Client: Which surface of the target does my nanobody cover?

Consultant: A patch of strands and neighbouring loops, including the N-terminus, on a DUF3892 domain-containing protein from Comamonadaceae. All structures and binding effects here are computed, not measured.

Client: The target sequence is MTLSVQIHYVNKVPRTDIHHSIKSVGGRNPDGKIWKLDLANAVAKALDATYRFYVSTGGKSVWVSVVKSASGHLYLKTDADSLNVNNLLSLPEFP

My starting nanobody is EVQLVESGGGLVQPGGSLRLSCAASGYSISTLNMGWYRQAPGKGREFVAAINYDGITNYADSVKGRFTISRDNSKNTVYLQMNSLRAEDTAVYYCAALRGVGDDFRYWGQGTQVTVSS

Folding the sequences together gives this model.
């Protein structure tokens, strides 16, 4: 069963490859509880259709897909972006 | 304990329309992610449409443009408007309720049959 899940937060580290800079993603469940998934786990859940991730900014929502970088690294990227822009990188850090 | 009761299924000709309802009791749907799934004979359950507690909707590609999910929190009810029905839409349709990531709070309805045939 696929659950649509909003990503509210990202944990980032400085990297020259911006597609490798996200370490984990997270959000707030309807009951107020914060959830967190490391990138590998989030990718796995997207690939097996346990979750379908999206981001919402300014009242506009965009789906998130699994993408492979030139180096073979699997990561998450918003669908409506150009190849050089990933709106996930604009999300705040965990509170 | 959440109970989900689907209604509105039936026999319809290709190109026709049906509106399914899912009435919830025992818990408010205002904080739940609600969805419709379907199961044709000999197949697994297939995602159809979902509506998050915050109103964001998501559709399977096979129904996009034809089906519309909606919710009415004041009636504790979720709807699926099905237009331009096709034979491949024939299935038992199930309502589902989920709370969130890492949460095993999930409930299924008993299902309602939709049959599309000439």
């Amino acid at each position: 069963m696929t659950l649509s899940v909003q990503i509210h937060y990202v944990n980032k580290v400085p990297r020259t490859d911006i597609h490798h800079s996200i370490k984990s993603v997270g959000g707030r469940n309807p009951d107020g509880k914060i959830w967190k998934l490391d990138l590998a786990n989030a990718v796995a859940k997207a690939l097996d259709a346990t979750y379908r991730f999206y981001v919402s900014t300014g009242g506009k929502s965009v789906w998130v897909s699994v993408v492979k970088s030139a180096s073979g690294h699997l990561y998450l990227k918003t669908d409506a972006d150009s190849l050089n822009v990933n709106n996930l990188l604009s999300l705040p850090e965990f509170p | 304990e959440v109970q989900l009761v689907e209604s509105g299924g039936g026999l319809v000709q290709p190109g026709g329309s049906l509106r399914l309802s899912c009435a919830a009791s025992g818990y408010s749907i205002s904080t739940l992610n609600m969805g419709w799934y379907r199961q044709a004979p000999g197949k697994g359950r297939e995602f159809v449409a979902a509506i998050n507690y915050d109103g964001i909707t998501n559709y399977a590609d096979s129904v996009k443009g034809r089906f519309t999910i909606s919710r009415d929190n004041s009636k504790n009810t979720v709807y699926l408007q099905m237009n331009s029905l096709r034979a491949e839409d024939t299935a038992v349709y199930y309502c589902a309720a989920l709370r969130g990531v890492g949460d095993d709070f999930r409930y299924w309805g008993q299902g309602t049959q939709v049959t599309v045939s000439s």

Numbering runs sequentially along each chain, without an antibody scheme, and all swaps are in the binder. Val101 in CDR3 rests against the target's Val5, Trp35 and Tyr51, its backbone hydrogen-bonded to Asn29. Does Val101Tyr improve complementarity?

Consultant: No, predicted binding worsens, and no reliable pose emerges. Tyrosine may be too bulky for that hydrophobic patch.

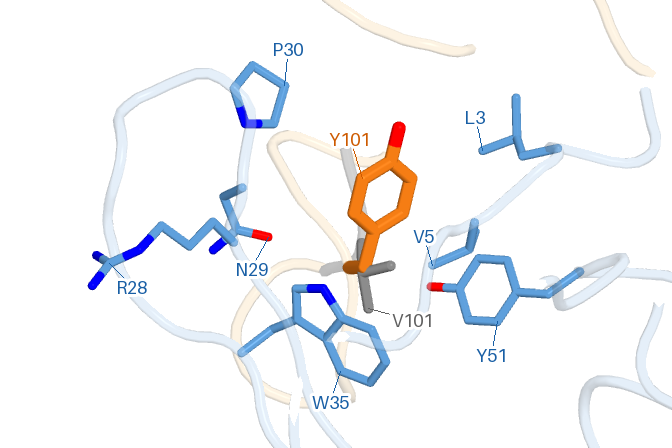
Val101Tyr near target Val5, Trp35 and Tyr51, with the old side chain gray, the new one orange and target residues blue. Each close-up shows one of several predicted models, with close polar atoms joined by dashes; only those that persist from model to model count as bonds in the text.

Client: Thr31 in CDR1 and Arg99 in CDR3 only graze the target's Pro30. True or false: Thr31Ser+Arg99Tyr would outperform the starting sequence.

Consultant: False, it is predicted to underperform. Its placement is uncertain, and such faint original contacts don't explain the loss.

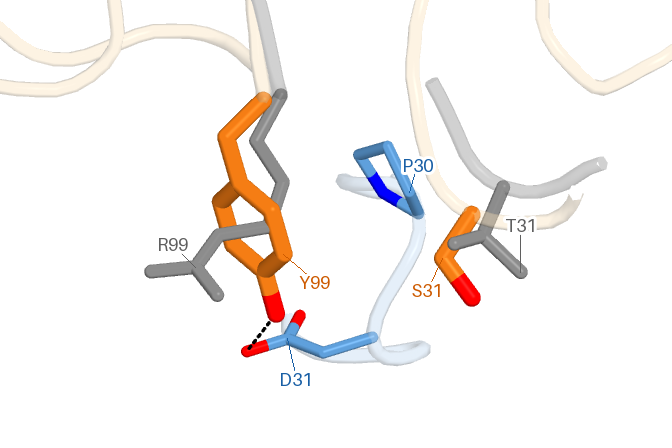
Thr31Ser+Arg99Tyr beside target Pro30 and Asp31.

Client: Asn58 in CDR2 hydrogen-bonds to the target's Ser4 and leans on Trp63, while Val101 occupies its hydrophobic patch. Is Asn58Val+Val101Leu worth synthesizing for tighter binding?

Consultant: Yes, likely worth it: the predicted gain is large. Val58 packs against the target's Tyr54, Ser61 and Trp63, Leu101 keeps valine's contacts, and binder Asp61 gains a salt bridge to target Arg52. A nonpolar group may suit the aromatics around 58, though this pair alone can't assign credit. It becomes the parent sequence, the one we build on and compare against.

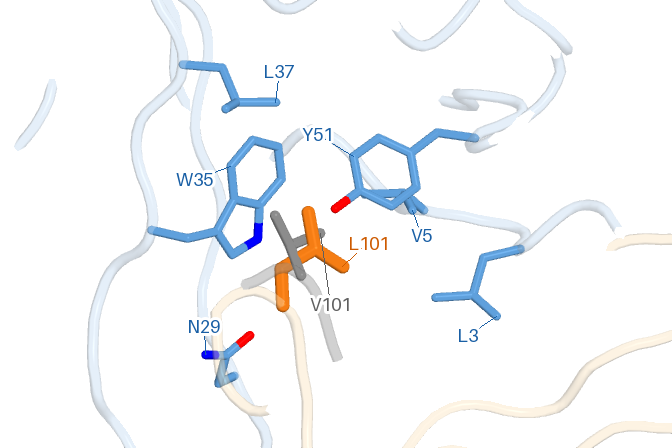
Val101Leu among target Val5, Trp35, Leu37 and Tyr51.

Client: Val58 now lies against those aromatics, and Leu98 in CDR3 touches the target's Leu3. Any binding benefit from Val58Asn+Leu98Ala?

Consultant: None. It's a large predicted liability, with no dependable pose. Both swaps remove hydrophobic surface, so either could be responsible.

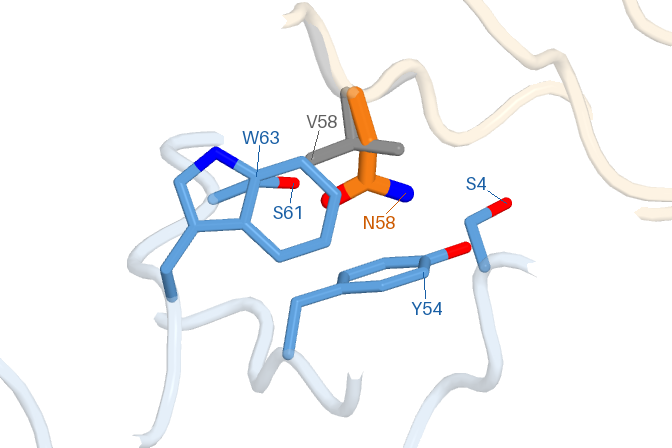
Val58Asn near target Tyr54, Ser61 and Trp63, with the variant laid onto the earlier design's pose.

Client: Arg99 skims the target's loop at Asn29, Pro30 and Asp31. Does Arg99Tyr alone improve the fit?

Consultant: No, predicted binding worsens sharply, and the complex is unresolved. Arginine's positive charge may matter near Asp31 despite so little direct contact.

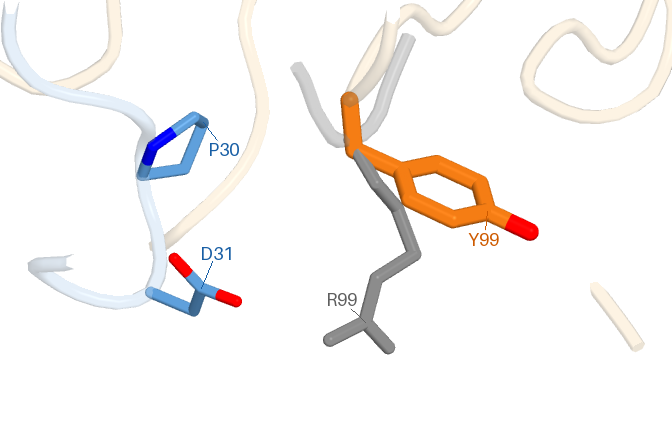
Arg99Tyr near target Pro30 and Asp31, with the variant superposed on the earlier design's pose.

Client: In CDR2, Tyr53 hydrogen-bonds to the backbone of target Arg28 and covers Asn29 and Pro30; Asp54 brushes His8. True or false: Tyr53Gln+Asp54Glu would beat the parent sequence.

Consultant: False, it is expected to fall far behind, without a trustworthy pose. Flexible replacements might unsettle CDR2, but their effects can't be separated.

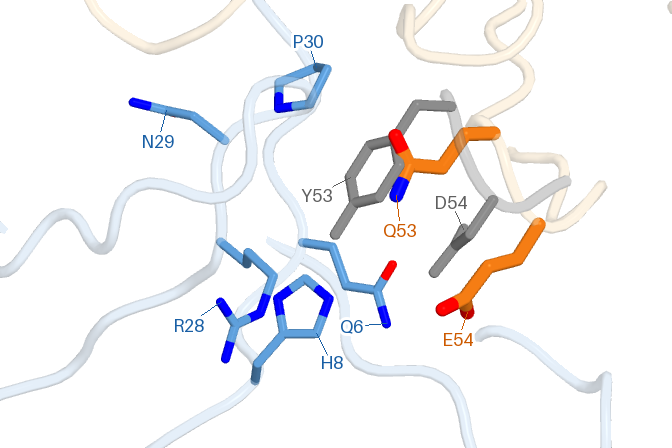
Tyr53Gln+Asp54Glu near target His8, Arg28, Asn29 and Pro30.

Client: Back to Val58, against the target's Tyr54, Ser61 and Trp63. Is Val58Asn by itself worth making?

Consultant: No, it probably binds far worse, and the model can't place it reliably. This isolates position 58: with Leu101 present, valine matters greatly, presumably because it covers aromatic surface without burying a polar amide.

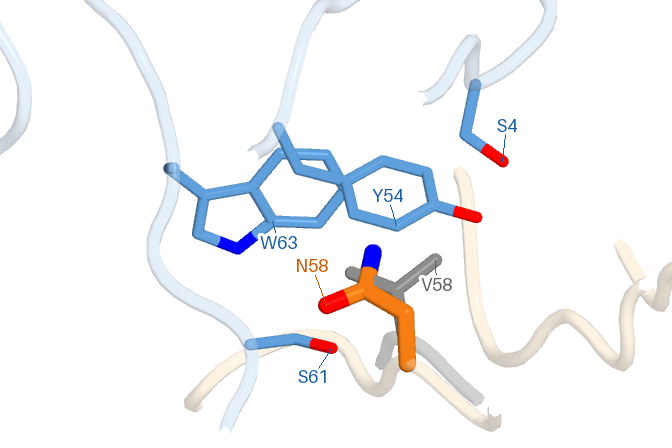
Val58Asn beside target Ser4, Tyr54, Ser61 and Trp63.

Client: Ala50 in CDR2 just reaches the target's Ser4, and Leu101 sits against Val5, Trp35 and Tyr51. Any benefit from Ala50Leu+Leu101Ser?

Consultant: None. It's a severe predicted liability, with no convincing pose. Leucine could crowd Ser4, serine could leave the hydrophobic patch uncovered, or both.

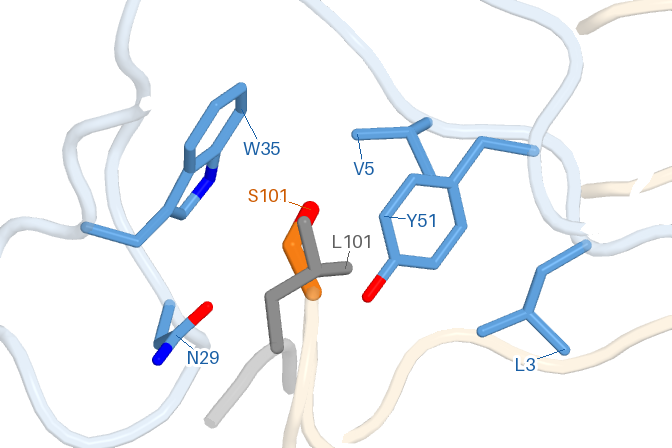
Leu101Ser near target Val5, Trp35 and Tyr51, with the variant overlaid on the earlier design's pose.

Client: Leu98 rests on the target's Leu3. Does Leu98Phe improve complementarity?

Consultant: Yes, predicted binding improves. Phe98 still meets Leu3, and Leu101 now also reaches target Phe53. The Asp61 salt bridge goes, as does binder Tyr53's packing on Asn29. The broader ring plausibly covers the target's hydrophobic N-terminal stretch better. Phe98 joins the parent sequence.

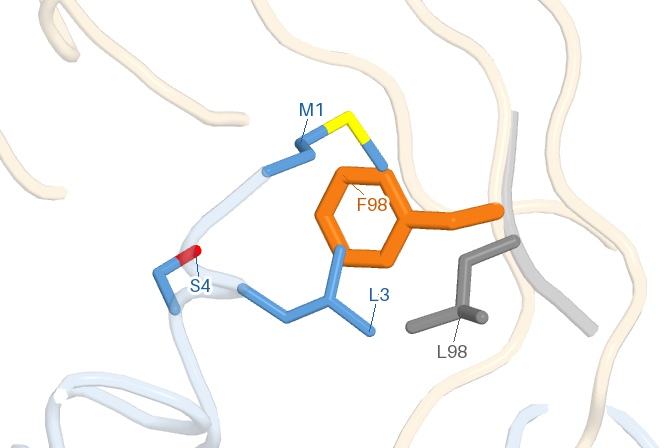
Leu98Phe beside target Met1, Leu3 and Ser4.

Client: Tyr59 in CDR2 makes a backbone hydrogen bond to target Trp63. Leu101 contacts Val5, Trp35, Leu37, Tyr51 and Phe53. True or false: Tyr59Ile+Leu101Tyr would outperform the parent sequence.

Consultant: False, it should underperform by the prediction. Both positions keep their backbone bonds, and binder Gly102 adds one to Tyr51. But Tyr101 leaves Val5 and Phe53 and reaches Lys45, while binder Arg106 loses target Met1. A poorly seated ring would fit the earlier Val101Tyr result, although Ile59 may contribute.

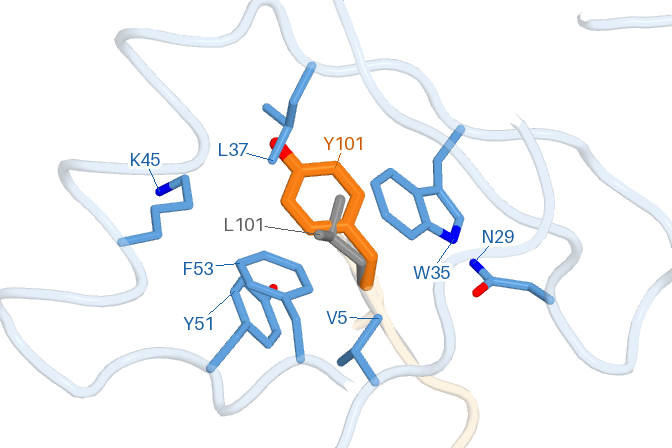
Leu101Tyr among target Val5, Trp35, Leu37, Lys45, Tyr51 and Phe53.

Client: With Leu101 in that same hydrophobic cluster, is Leu101Val worth synthesizing?

Consultant: Yes, likely worth it, as predicted binding improves. Val101 gives up target Phe53 but keeps the other packing and the backbone bond to Asn29. Contacts don't explain the gain; perhaps compact, beta-branched valine steadies the loop. The result also suggests that Val58 drove the earlier paired improvement. Val101 returns to the parent sequence.

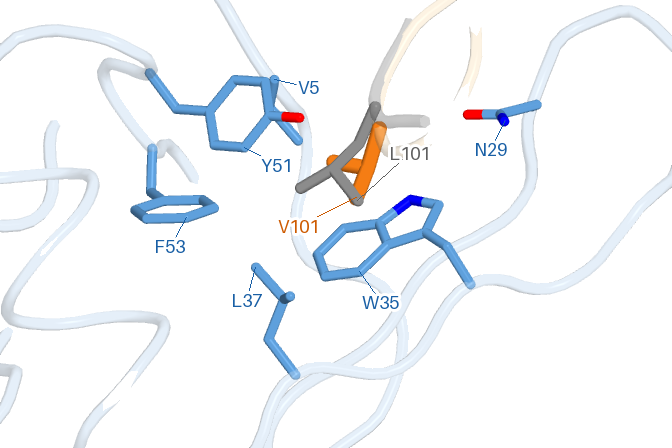
Leu101Val among target Val5, Trp35, Leu37, Tyr51 and Phe53.

Client: Asn52 in CDR2 hydrogen-bonds to the target's Gln6 and Tyr54. Any benefit from Asn52Leu?

Consultant: None. The predicted penalty is large, and no credible pose remains. Leucine is similar in size but its side chain can't hydrogen-bond, probably leaving those polar partners unsatisfied.

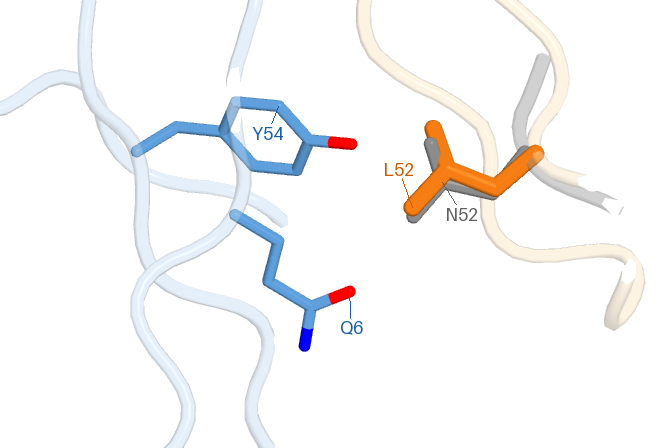
Asn52Leu beside target Gln6 and Tyr54.

Client: Leu32 in CDR1 hardly meets the target's Pro30. Does Leu32Trp make a better match?

Consultant: No, computed binding worsens. Tryptophan still only grazes Pro30. Binder Tyr53 regains target Asn29, but Asn52 loses its bond to target Tyr54, so the added bulk may disturb neighbouring CDR2.

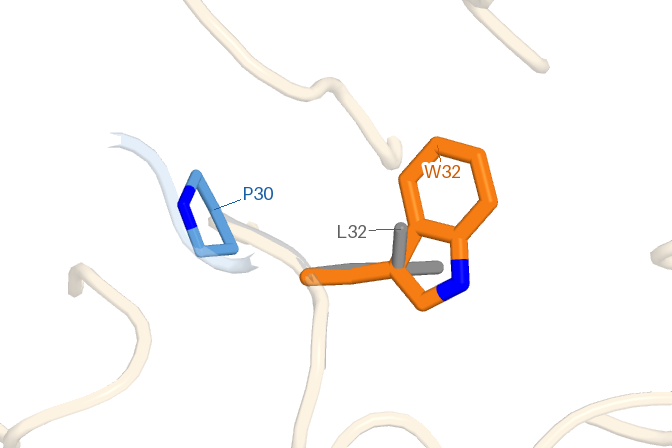
Leu32Trp near target Pro30.

Client: Next door, Asn33 lies against the target's Pro30. True or false: Asn33Tyr would outperform the parent sequence.

Consultant: False, it is predicted to underperform badly. Tyr33 keeps Pro30, adds Val5 and hydrogen-bonds to Gln6's backbone. Binder Phe98 also gains Ser4, and Arg99 forms a salt bridge with Asp31. Yet Asn52 loses its bond to target Tyr54, and binder Ala96 leaves Met1. The ring may wedge the interface out of its preferred alignment.

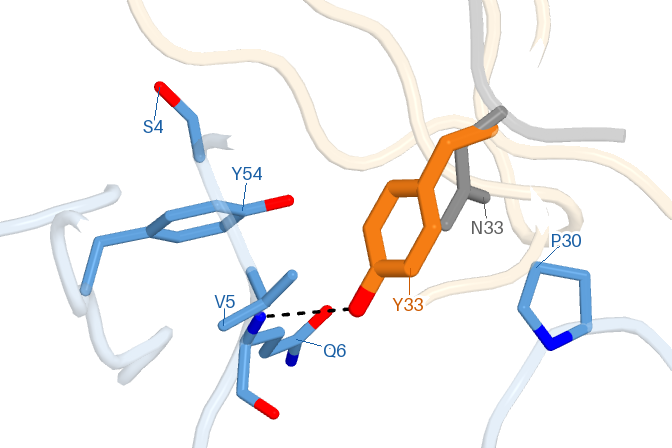
Asn33Tyr among target Ser4, Val5, Gln6, Pro30 and Tyr54.

Client: Binder Tyr53 also sits on the target's Pro30. Is Tyr53Ser worth making?

Consultant: Probably not; predicted binding looks about unchanged. Serine still touches Pro30, binder Arg99 gains packing on Asp31, and Val58 loses Ser61. The ring seems dispensable here, so we shouldn't assume its loss explains the Tyr53Gln+Asp54Glu result. The parent sequence keeps tyrosine.

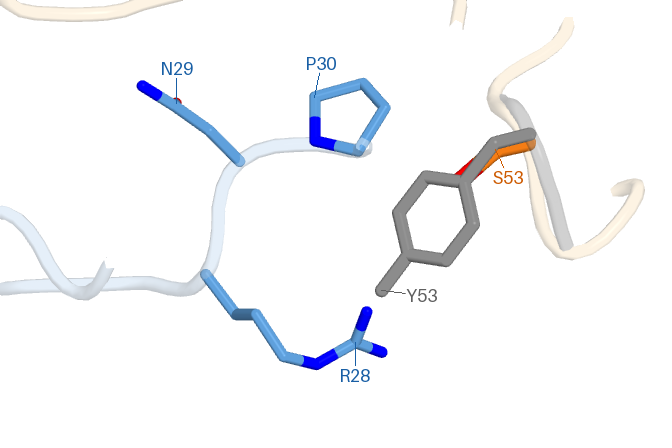
Tyr53Ser beside target Arg28, Asn29 and Pro30.

Client: Ile56 in CDR2 lightly brushes the target's Gln6, Tyr54, Ser56 and Ser61, and Phe98 covers Met1 and Leu3. Any benefit from Ile56Leu+Phe98Met?

Consultant: None. It's a major predicted liability. Leu56 settles against Gln6, Tyr54 and Ser56, but Met98 keeps only Leu3. Binder Ala96 loses Met1, Arg106 loses Leu3, and Asn52 loses its bond to Tyr54. Thinner N-terminal packing or a shifted CDR2 could each be responsible.

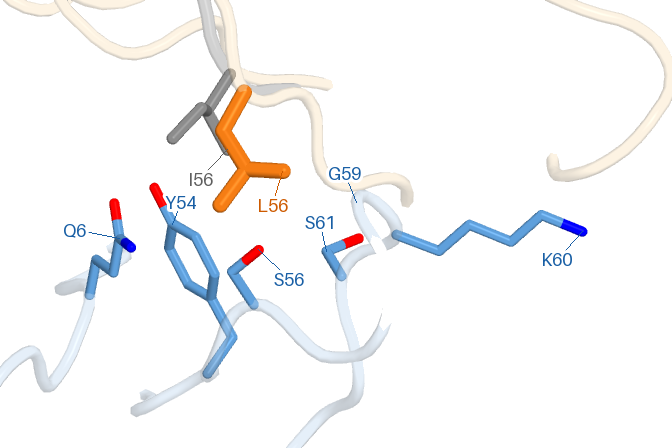
Ile56Leu near target Gln6, Tyr54, Ser56 and Ser61.

Client: Which design comes out best overall?

Consultant: The one carrying Asn58Val+Leu98Phe, with the original Val101. It is predicted to bind far better than the starting nanobody, with a confidently modelled interface.

Its sequence is EVQLVESGGGLVQPGGSLRLSCAASGYSISTLNMGWYRQAPGKGREFVAAINYDGITVYADSVKGRFTISRDNSKNTVYLQMNSLRAEDTAVYYCAAFRGVGDDFRYWGQGTQVTVSS

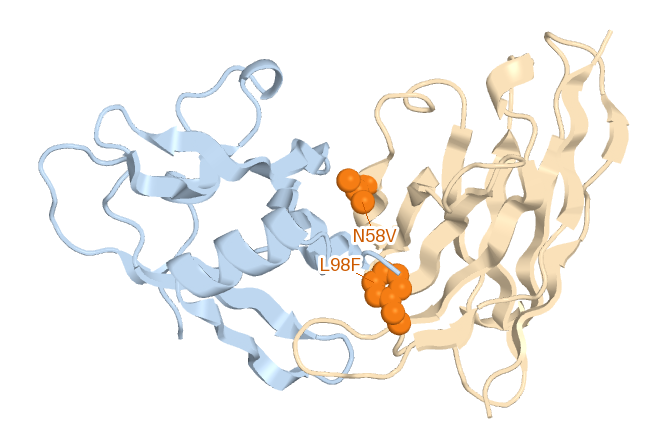
The whole final complex, with the target pale blue, the binder pale orange and side chains that differ from the start as orange spheres.

Client: What does this target want from a binder?

Consultant: The predictions favor well-sized hydrophobic groups at binder positions 58, 98 and 101. Val58 suits the target's Tyr54 and Trp63, flanked by backbone hydrogen bonds from binder Thr57 and Tyr59. Phe98 covers Met1 and Leu3, with framework Tyr37 and Trp108 also meeting Met1. Compact Val101 suits the cluster of Val5, Trp35, Leu37 and Tyr51.

They also favor polar Asn52 against the target's Gln6 and Tyr54, and Arg99 near Asp31, while binder position 53 tolerates serine. They argue against asparagine at 58, leucine at 52, and large aromatics at 32, 33, 99 or 101, even where those add contacts.